The binder, a nanobody, covers a patch of the hydrogenase formation protein HupJ from Nitrobacteraceae where a helix and the loop after it meet several strands. The surface is rich in aliphatic and aromatic side chains, with serines and backbone groups available for hydrogen bonds.

Target sequence: MTGGAPAPEADAVAWGELLAEGYREIGDRAMRDLPIYNDALGVEAVGFRRFNGSFVGIMVTPWFMNVVMPTSAMRERSGTSLRFRFPAGDIEFSVSEIGQMGRIASCSLFSPMFEFADMAAARATAEAALAELMLPEDSEEAARRREPATTPIDRRNFLRGALTERRE

Starting nanobody: EVQLVESGGGQVETGGSLRLSCQASGSISSIVVDAWFRQRPGKEREFVATIDYLVNEITYGSSVKGRFTISRDNAKSTVYLQMNSLKPEDTAVYYCYAGTYFGGSWGQGTQVTVSS

A model of the two together, with the target as the first chain:
């Protein structure tokens, strides 16, 4: 056994992998035969890390791409959403409670996933979205990213819906 | 386990409307997706509409888009399919489907007949 410290973020990565297995089971058991399921894709936890005393990452599946965080908040019958502050701005999240996976706060980035031809494209988009989420709105780097041309996807426009969207 | 019971089927004239209901019981907190399917005479079962609760999105089959509306009443654990501007080709047995972490469940079906 090595005596080194655990890798940074290991508990966030482990949580993302646990969720990914749960979504894989949902995909196989409940979603695979629905027309919203993109057979070219699989389930992958992308960029899971510690954030503000908790975890955050992006879950890619054959039928959605979401920003996800654990939460203890109860789901409200009225559809009340939670707000979390990110460097890019306040993001509205919906709470779900899914059997063995516990309570999860989610913000939809894509649903459905038909614009993605393979996991490489979906993963690249997830990585870009997470990077954009972590850039302060008024930073010099955020301003440069608003200029198109050097990225395959306009990351700023991609996040605009998520920053202001209500999901119910 | 989730049990599903459809109701609201019947006979209606072309251009008319019906509202189907699908009431769920059992382990309903495990439902991640609700859907409607139909099977027209001599045809394979086809997708009609779905509500995906993991992303809060609704999707319709191309043949019903703009005419049918899926919705949910959480207090009654009931999913609805409002069917407007009905055509004879909408004649089918309509089934509700609920997908859960443990697998999917189907209702028994309800007959919809649209007369010329």
């Amino acid at each position: 056994m090595t005596g080194g410290a655990p890798a940074p973020e290991a508990d966030a990565v482990a949580w993302g992998e646990l969720l990914a297995e749960g979504y894989r089971e949902i995909g196989d058991r409940a979603m695979r035969d629905l027309p919203i399921y993109n057979d070219a894709l699989g389930v992958e936890a992308v960029g899971f890390r510690r954030f503000n005393g908790s975890f955050v990452g992006i879950m890619v599946t054959p039928w959605f791409m979401n920003v996800v965080m654990p939460t203890s908040a109860m789901r409200e019958r009225s559809g009340t959403s939670l707000r979390f502050r990110f460097p890019a701005g306040d993001i509205e999240f919906s709470v779900s409670e899914i059997g063995q996976m516990g309570r999860i706060a989610s913000c939809s980035l894509f649903s459905p996933m038909f614009e993605f031809a393979d996991m490489a494209a979906a993963r690249a988009t997830a990585e870009a979205a997470l990077a954009e989420l972590m850039l302060p709105e008024d930073s010099e780097e955020a301003a440069r990213r608003r200029e198109p041309a050097t990225t395959p996807i306009d990351r700023r426009n991609f996040l605009r819906g998520a920053l202001t969207e209500r999901r119910e | 386990e989730v049990q599903l019971v459809e109701s609201g089927g019947g006979q209606v004239e072309t251009g008319g409307s019906l509202r189907l209901s699908c009431q769920a019981s059992g382990s309903i907190s495990s439902i991640v997706v609700d859907a409607w399917f139909r099977q027209r005479p001599g045809k394979e079962r086809e997708f009609v509409a779905t509500i995906d609760y993991l992303v809060n999105e609704i999707t319709y089959g191309s043949s019903v888009k703009g005419r049918f509306t899926i919705s949910r009443d959480n207090a009654k654990s009931t999913v609805y399919l409002q069917m407007n501007s009905l055509k004879p080709e909408d004649t089918a047995v309509y089934y509700c489907y609920a997908g859960t972490y443990f697998g999917g469940s189907w209702g028994q079906g309800t007959q919809v007949t649209v007369s010329s």

Numbering is sequential along each chain and follows no antibody scheme. All structures and effects on binding here are computed rather than measured, so they may be mistaken.

## Trial 1: positions 50 and 99

Thr50Ile + Gly99Tyr is predicted to be very harmful. Framework Thr50 only grazes target Leu34 and Ile36, and Gly99 in CDR3 grazes target Ala30. The variant has no reliable bound arrangement. A tyrosine may not fit so close to the helix, but either replacement could be responsible.

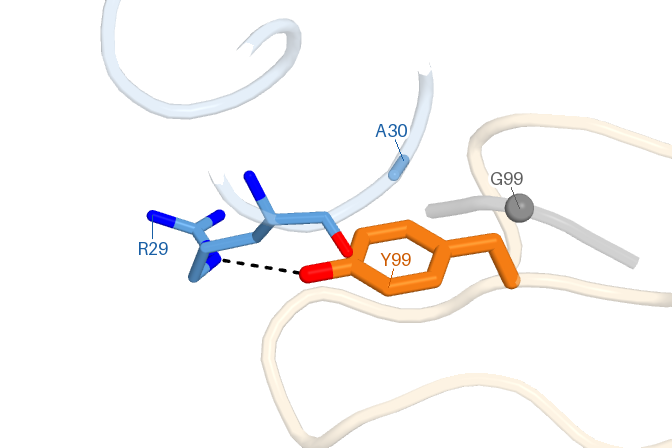
Gly99Tyr beside target Arg29 and Ala30, with the old residue gray, the new one orange and the target's residues blue. These views use one predicted model apiece and draw its polar contacts as dashes; the text follows the consensus of the predictions, so the two can differ.

## Trial 2: positions 55, 57 and 104

With Val55Gly + Glu57Ser + Gly104Pro, predicted binding is weaker. In the working design's CDR2, Val55 rests on target Phe64 and Ser111, and Glu57 also meets Ser111. Gly104 in CDR3 brushes target Arg29. The variant's placement is uncertain, so lost valine packing is only one possible cause.

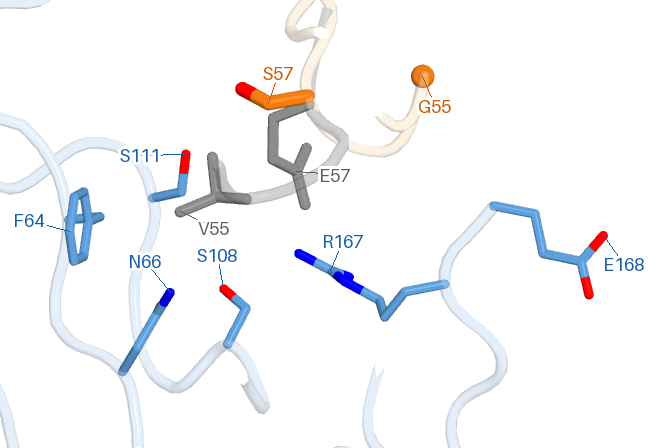
Val55Gly + Glu57Ser, overlaid on the earlier pose, near target Phe64 and Ser111.

## Trial 3: positions 33, 56 and 99

Val33Met + Asn56Asp + Gly99Leu sharply decreases predicted affinity. Val33 in CDR1 lies against target Met31 and Leu34, while Asn56 and Gly99 just reach target Ser94 and Ala30, respectively. No convincing complex emerges, perhaps because the larger side chains crowd the helix.

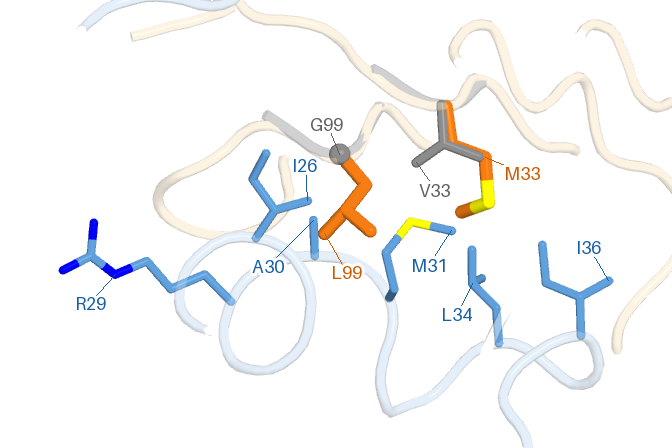
Val33Met + Gly99Leu, overlaid on the earlier pose, near target Ala30, Met31 and Leu34.

## Trial 4: positions 29, 55 and 102

Predicted binding is much weaker for Ser29Asn + Val55Pro + Phe102Asp. Binder Ser29 has no consistent partner, and Phe102 skims target Arg29 and Gln100. Only Val55 is well packed, and proline there could distort CDR2, but the variant cannot be placed well enough to tell.

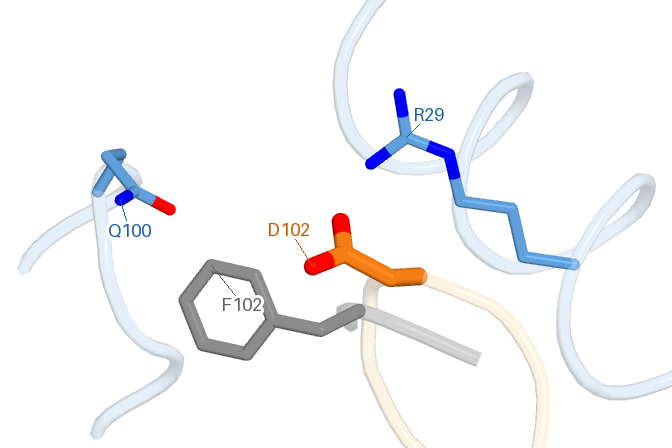
Phe102Asp, overlaid on the earlier pose, near target Arg29 and Gln100.

## Trial 5: position 55

Val55Gly alone is predicted to be very harmful. It removes the side chain that meets target Phe64 and Ser111, and the nanobody no longer docks reliably. With these neighbours, the loop probably depends on valine's packing or its stiffer backbone.

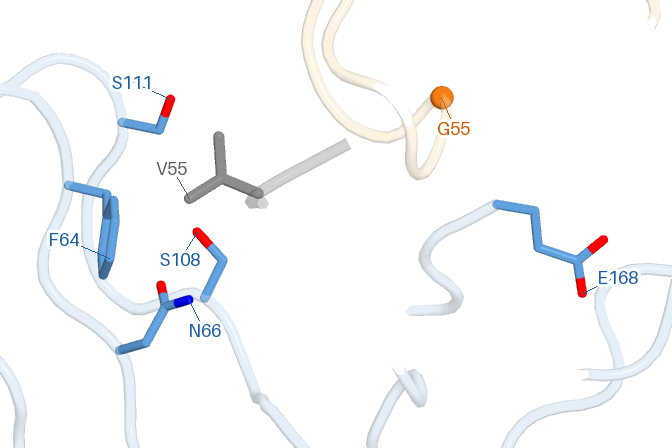
Val55Gly, overlaid on the earlier pose, near target Phe64, Ser108 and Ser111.

## Trial 6: position 33

Predicted affinity decreases steeply with Val33Gln, and the bound arrangement becomes uncertain. Valine's partners, target Met31 and Leu34, are both hydrophobic. Glutamine is probably too long for this space, too polar, or both.

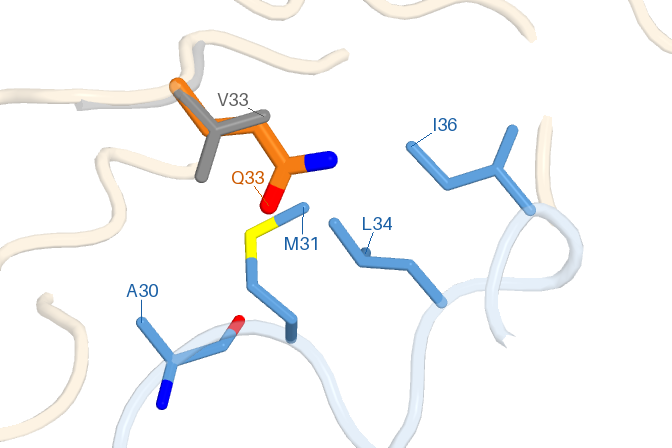
Val33Gln, overlaid on the earlier pose, near target Met31 and Leu34.

## Trial 7: positions 33, 99 and 103

Val33Ser + Gly99Met + Gly103Pro makes predicted binding far weaker, leaving no dependable complex. All three original residues face the target helix, with Gly103 lightly touching its Arg29. Serine puts a hydroxyl in a hydrophobic spot, and the other replacements add bulk or rigidity, but their effects cannot be separated.

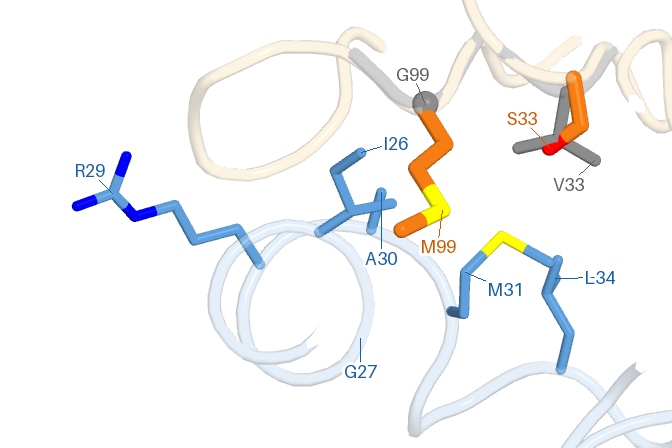
Val33Ser + Gly99Met, overlaid on the earlier pose, near target Ala30, Met31 and Leu34.

## Trial 8: positions 57 and 104

Glu57Ser + Gly104Pro is predicted to be helpful, and this variant succeeds the starting sequence as the working design. Ser57 touches target Ser111 more lightly than glutamate does, and Pro104 brushes target Arg29 just as glycine does, so the contacts don't explain the gain. Removing a charge or stiffening CDR3 might. This is trial 2 without Val55Gly, which identifies that replacement as the liability there.

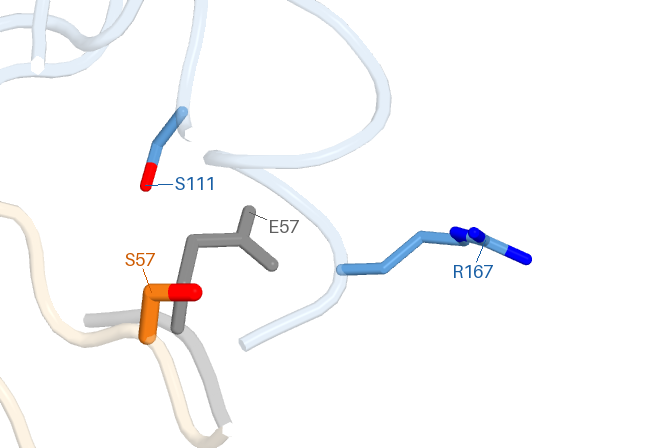
Glu57Ser beside target Ser111 and Arg167.

## Trial 9: positions 54, 97 and 99

Leu54Ile + Tyr97Phe + Gly99Pro greatly decreases predicted affinity. Binder Leu54 nestles among target Tyr23, Trp63, Phe64 and Ile98, and Tyr97 hydrogen-bonds to the backbone of target Ala30. Phenylalanine lacks the hydroxyl for that bond, isoleucine branches differently, and proline constrains CDR3. Any of these could explain why the variant finds no clear seat.

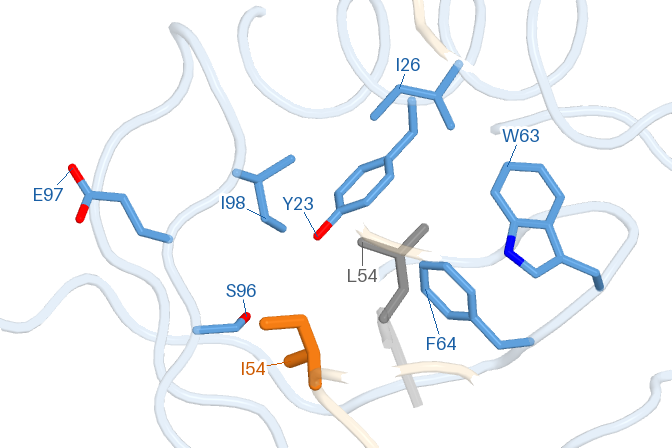
Leu54Ile, overlaid on the earlier pose, among target Tyr23, Trp63, Phe64 and Ile98.

## Trial 10: positions 55, 59 and 97

For Val55Ala + Thr59Pro + Tyr97Phe, predicted binding is weaker. Ala55 still reaches target Phe64 but loses Ser111, while Pro59 keeps threonine's contact with target Ile36. Phe97 leans on target Ala30 without the hydrogen bond. That missing bond and the reduced packing at position 55 are both plausible costs.

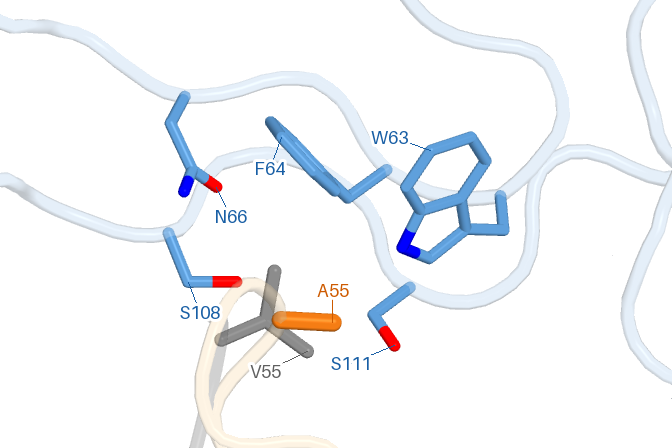
Val55Ala beside target Phe64 and Ser111.

## Trial 11: position 33

Val33Ala increases predicted affinity and is kept. In the working design, valine contacts target Ala30, Met31 and Leu34, whereas alanine meets only Met31. Since glutamine fares badly here, a reasonable inference is that the space is tight and nonpolar, and a methyl group lets the surrounding residues settle more comfortably.

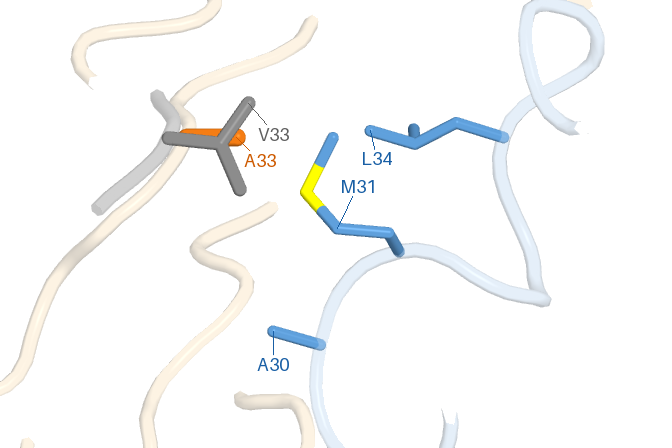
Val33Ala beside target Ala30, Met31 and Leu34.

## Trial 12: positions 34, 55 and 56

With Asp34Asn + Val55Gly + Asn56Tyr, predicted binding is much stronger, and all three are carried forward. Gly55 trades valine's packing for backbone hydrogen bonds to target Ser108 and Ser111. Tyr56 lies across target Ser94 and Ser106, where asparagine only grazes Ser94. Binder Leu54 gives up target Trp63 but gains a backbone hydrogen bond to target Asn66, and binder Ser57 now rests against Ser111. Binder position 34 has no consistent contact before or after.

The same glycine is predicted to be very harmful in trial 5, so context matters. It may let the CDR2 backbone approach the strands once tyrosine supplies packing next door, although no variant isolates that pairing.

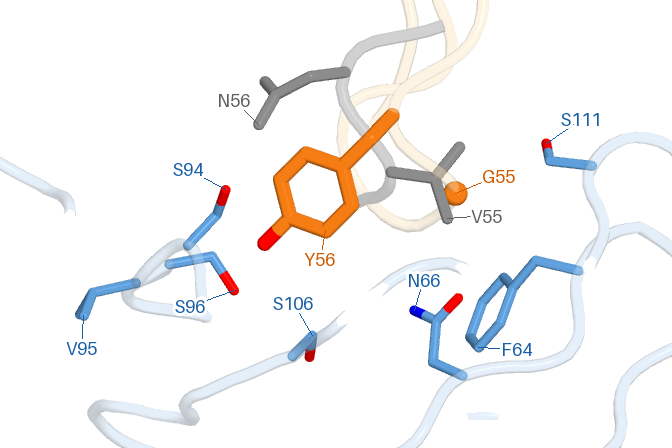
Val55Gly + Asn56Tyr beside target Phe64, Asn66, Ser94, Ser106 and Ser111.

## Trial 13: position 100

Thr100Gln is predicted to be harmful. Threonine skims target Arg29 and Ala30, and glutamine skims only Ala30. The neighbouring binder Tyr101 also loses its backbone hydrogen bond to Arg29, suggesting that the β-branched threonine helps hold CDR3 in shape.

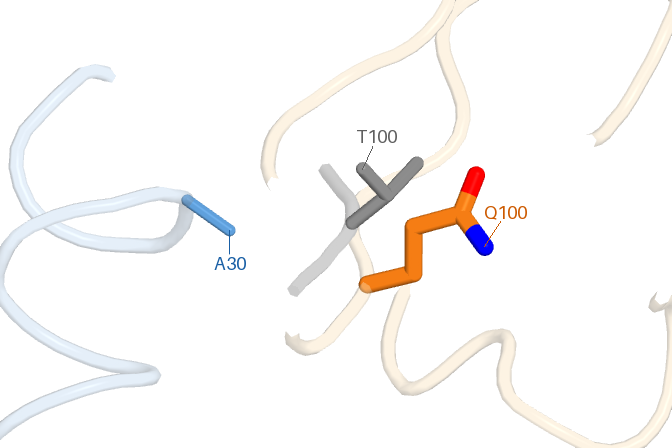
Thr100Gln beside target Ala30.

## Trial 14: positions 52, 54 and 57

Predicted affinity decreases sharply with Asp52Met + Leu54Ile + Ser57Asn. Binder Asp52 contacts target Ile36 and hydrogen-bonds to target Trp63, while Ser57 hydrogen-bonds to target Ser111. The variant has no trustworthy pose. Methionine is a poor substitute for a carboxylate acceptor, though the other replacements may contribute.

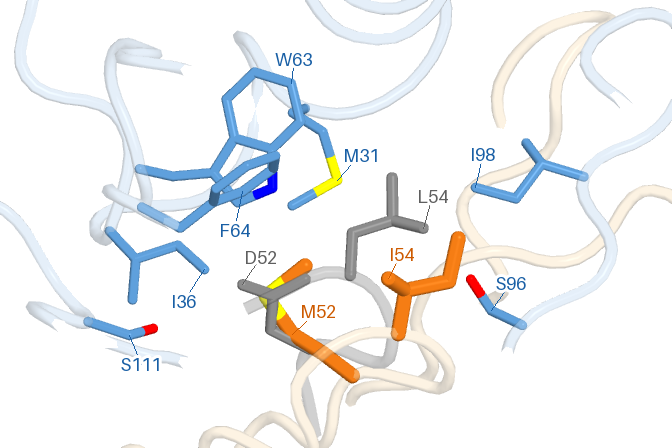
Asp52Met + Leu54Ile, overlaid on the earlier pose, near target Ile36, Trp63, Phe64 and Ile98.

## Trial 15: positions 54 and 97

Leu54Ala + Tyr97Phe gives far weaker predicted binding and no well-defined complex. Alanine is too short to fill leucine's place among target Tyr23, Ile26, Phe64 and Ile98, and phenylalanine cannot hydrogen-bond through its ring to the target Ala30 backbone. Either loss could dominate.

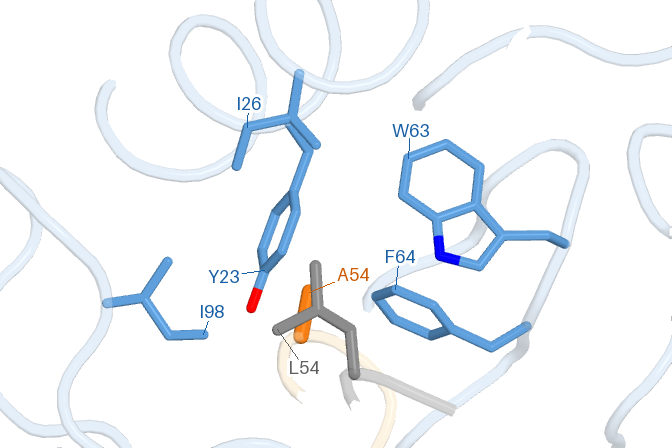
Leu54Ala among target Tyr23, Ile26, Phe64 and Ile98.

## Trial 16: positions 54 and 101

Leu54Ile + Tyr101Phe is predicted to be harmful. Ile54 keeps leucine's partners, and Phe101, like tyrosine, covers target Ile26, Ile98 and Gly99. Both backbone hydrogen bonds survive, so the contacts offer no explanation. Isoleucine's branching may simply fit less well.

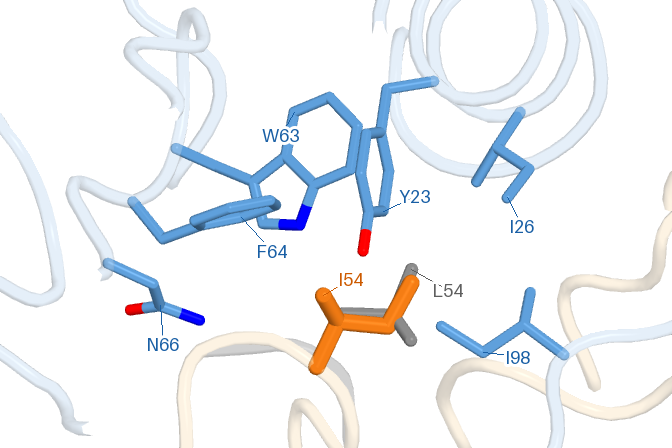
Leu54Ile among target Tyr23, Ile26, Phe64, Asn66 and Ile98.

## Trial 17: position 101

Tyr101Ser is predicted to be harmless, leaving things about level, and the working design keeps tyrosine. Serine loses the ring's packing but retains the backbone hydrogen bond to target Arg29, while binder Tyr56 gains contact with target Ser108. The ring therefore seems dispensable, which points tentatively to Leu54Ile as the cost in trial 16.

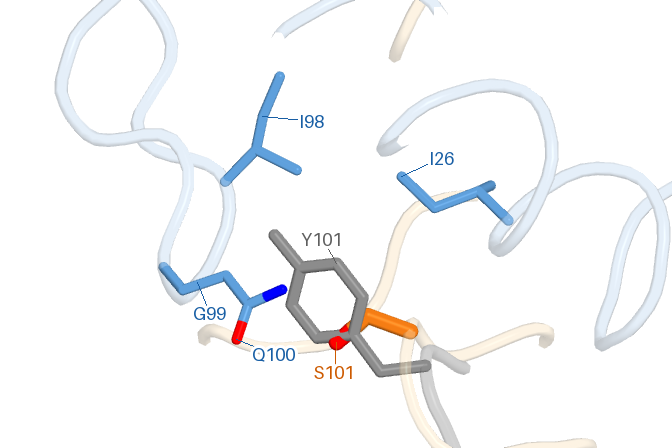
Tyr101Ser beside target Ile26, Ile98 and Gly99.

## The resulting design

The best design is that of trial 12, carrying Val33Ala + Asp34Asn + Val55Gly + Asn56Tyr + Glu57Ser + Gly104Pro. Its predicted binding is much stronger than the starting nanobody's, and its interface is modelled with confidence.

Final sequence: EVQLVESGGGQVETGGSLRLSCQASGSISSIVANAWFRQRPGKEREFVATIDYLGYSITYGSSVKGRFTISRDNAKSTVYLQMNSLKPEDTAVYYCYAGTYFGPSWGQGTQVTVSS

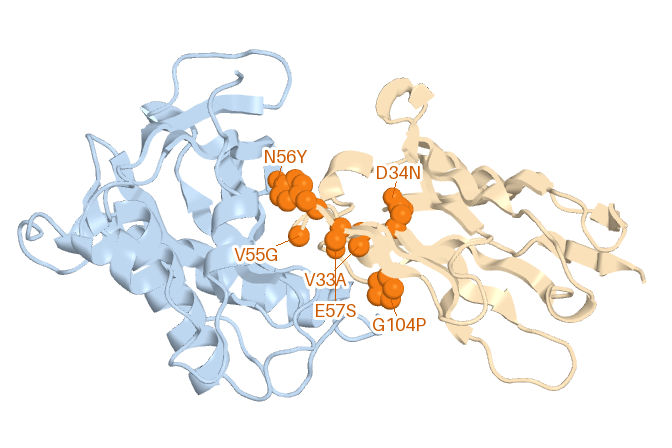
The final complex, with HupJ pale blue, the nanobody pale orange and the side chains that differ from the start as orange spheres.

## What HupJ wants from a binder

The predictions favor an interface centred on CDR2. Leu54 fills the hydrophobic cluster of target Tyr23, Ile26, Phe64 and Ile98, while the short polar Asp52 and Ser57 hydrogen-bond to target Trp63 and Ser111. Gly55 offers its backbone to the target's serines, with the aromatic Tyr56 lying on the strands beside it.

Along the helix, they favor a small nonpolar residue at binder position 33, and the best designs retain Tyr97's bond to target Ala30. Threonine is preferred to glutamine at binder position 100, and at 101 the backbone appears to matter more than the side chain. Framework Phe37 and Phe47 cover target Leu34 and Pro35, though neither is varied.

The clearest things to avoid are glutamine at binder position 33 or 100, and glycine at 55 in the original loop. Every variant that replaces Leu54, Tyr97 or Gly99 also has weaker predicted binding, but always alongside other replacements, so keeping those three is a prudent choice with less direct support.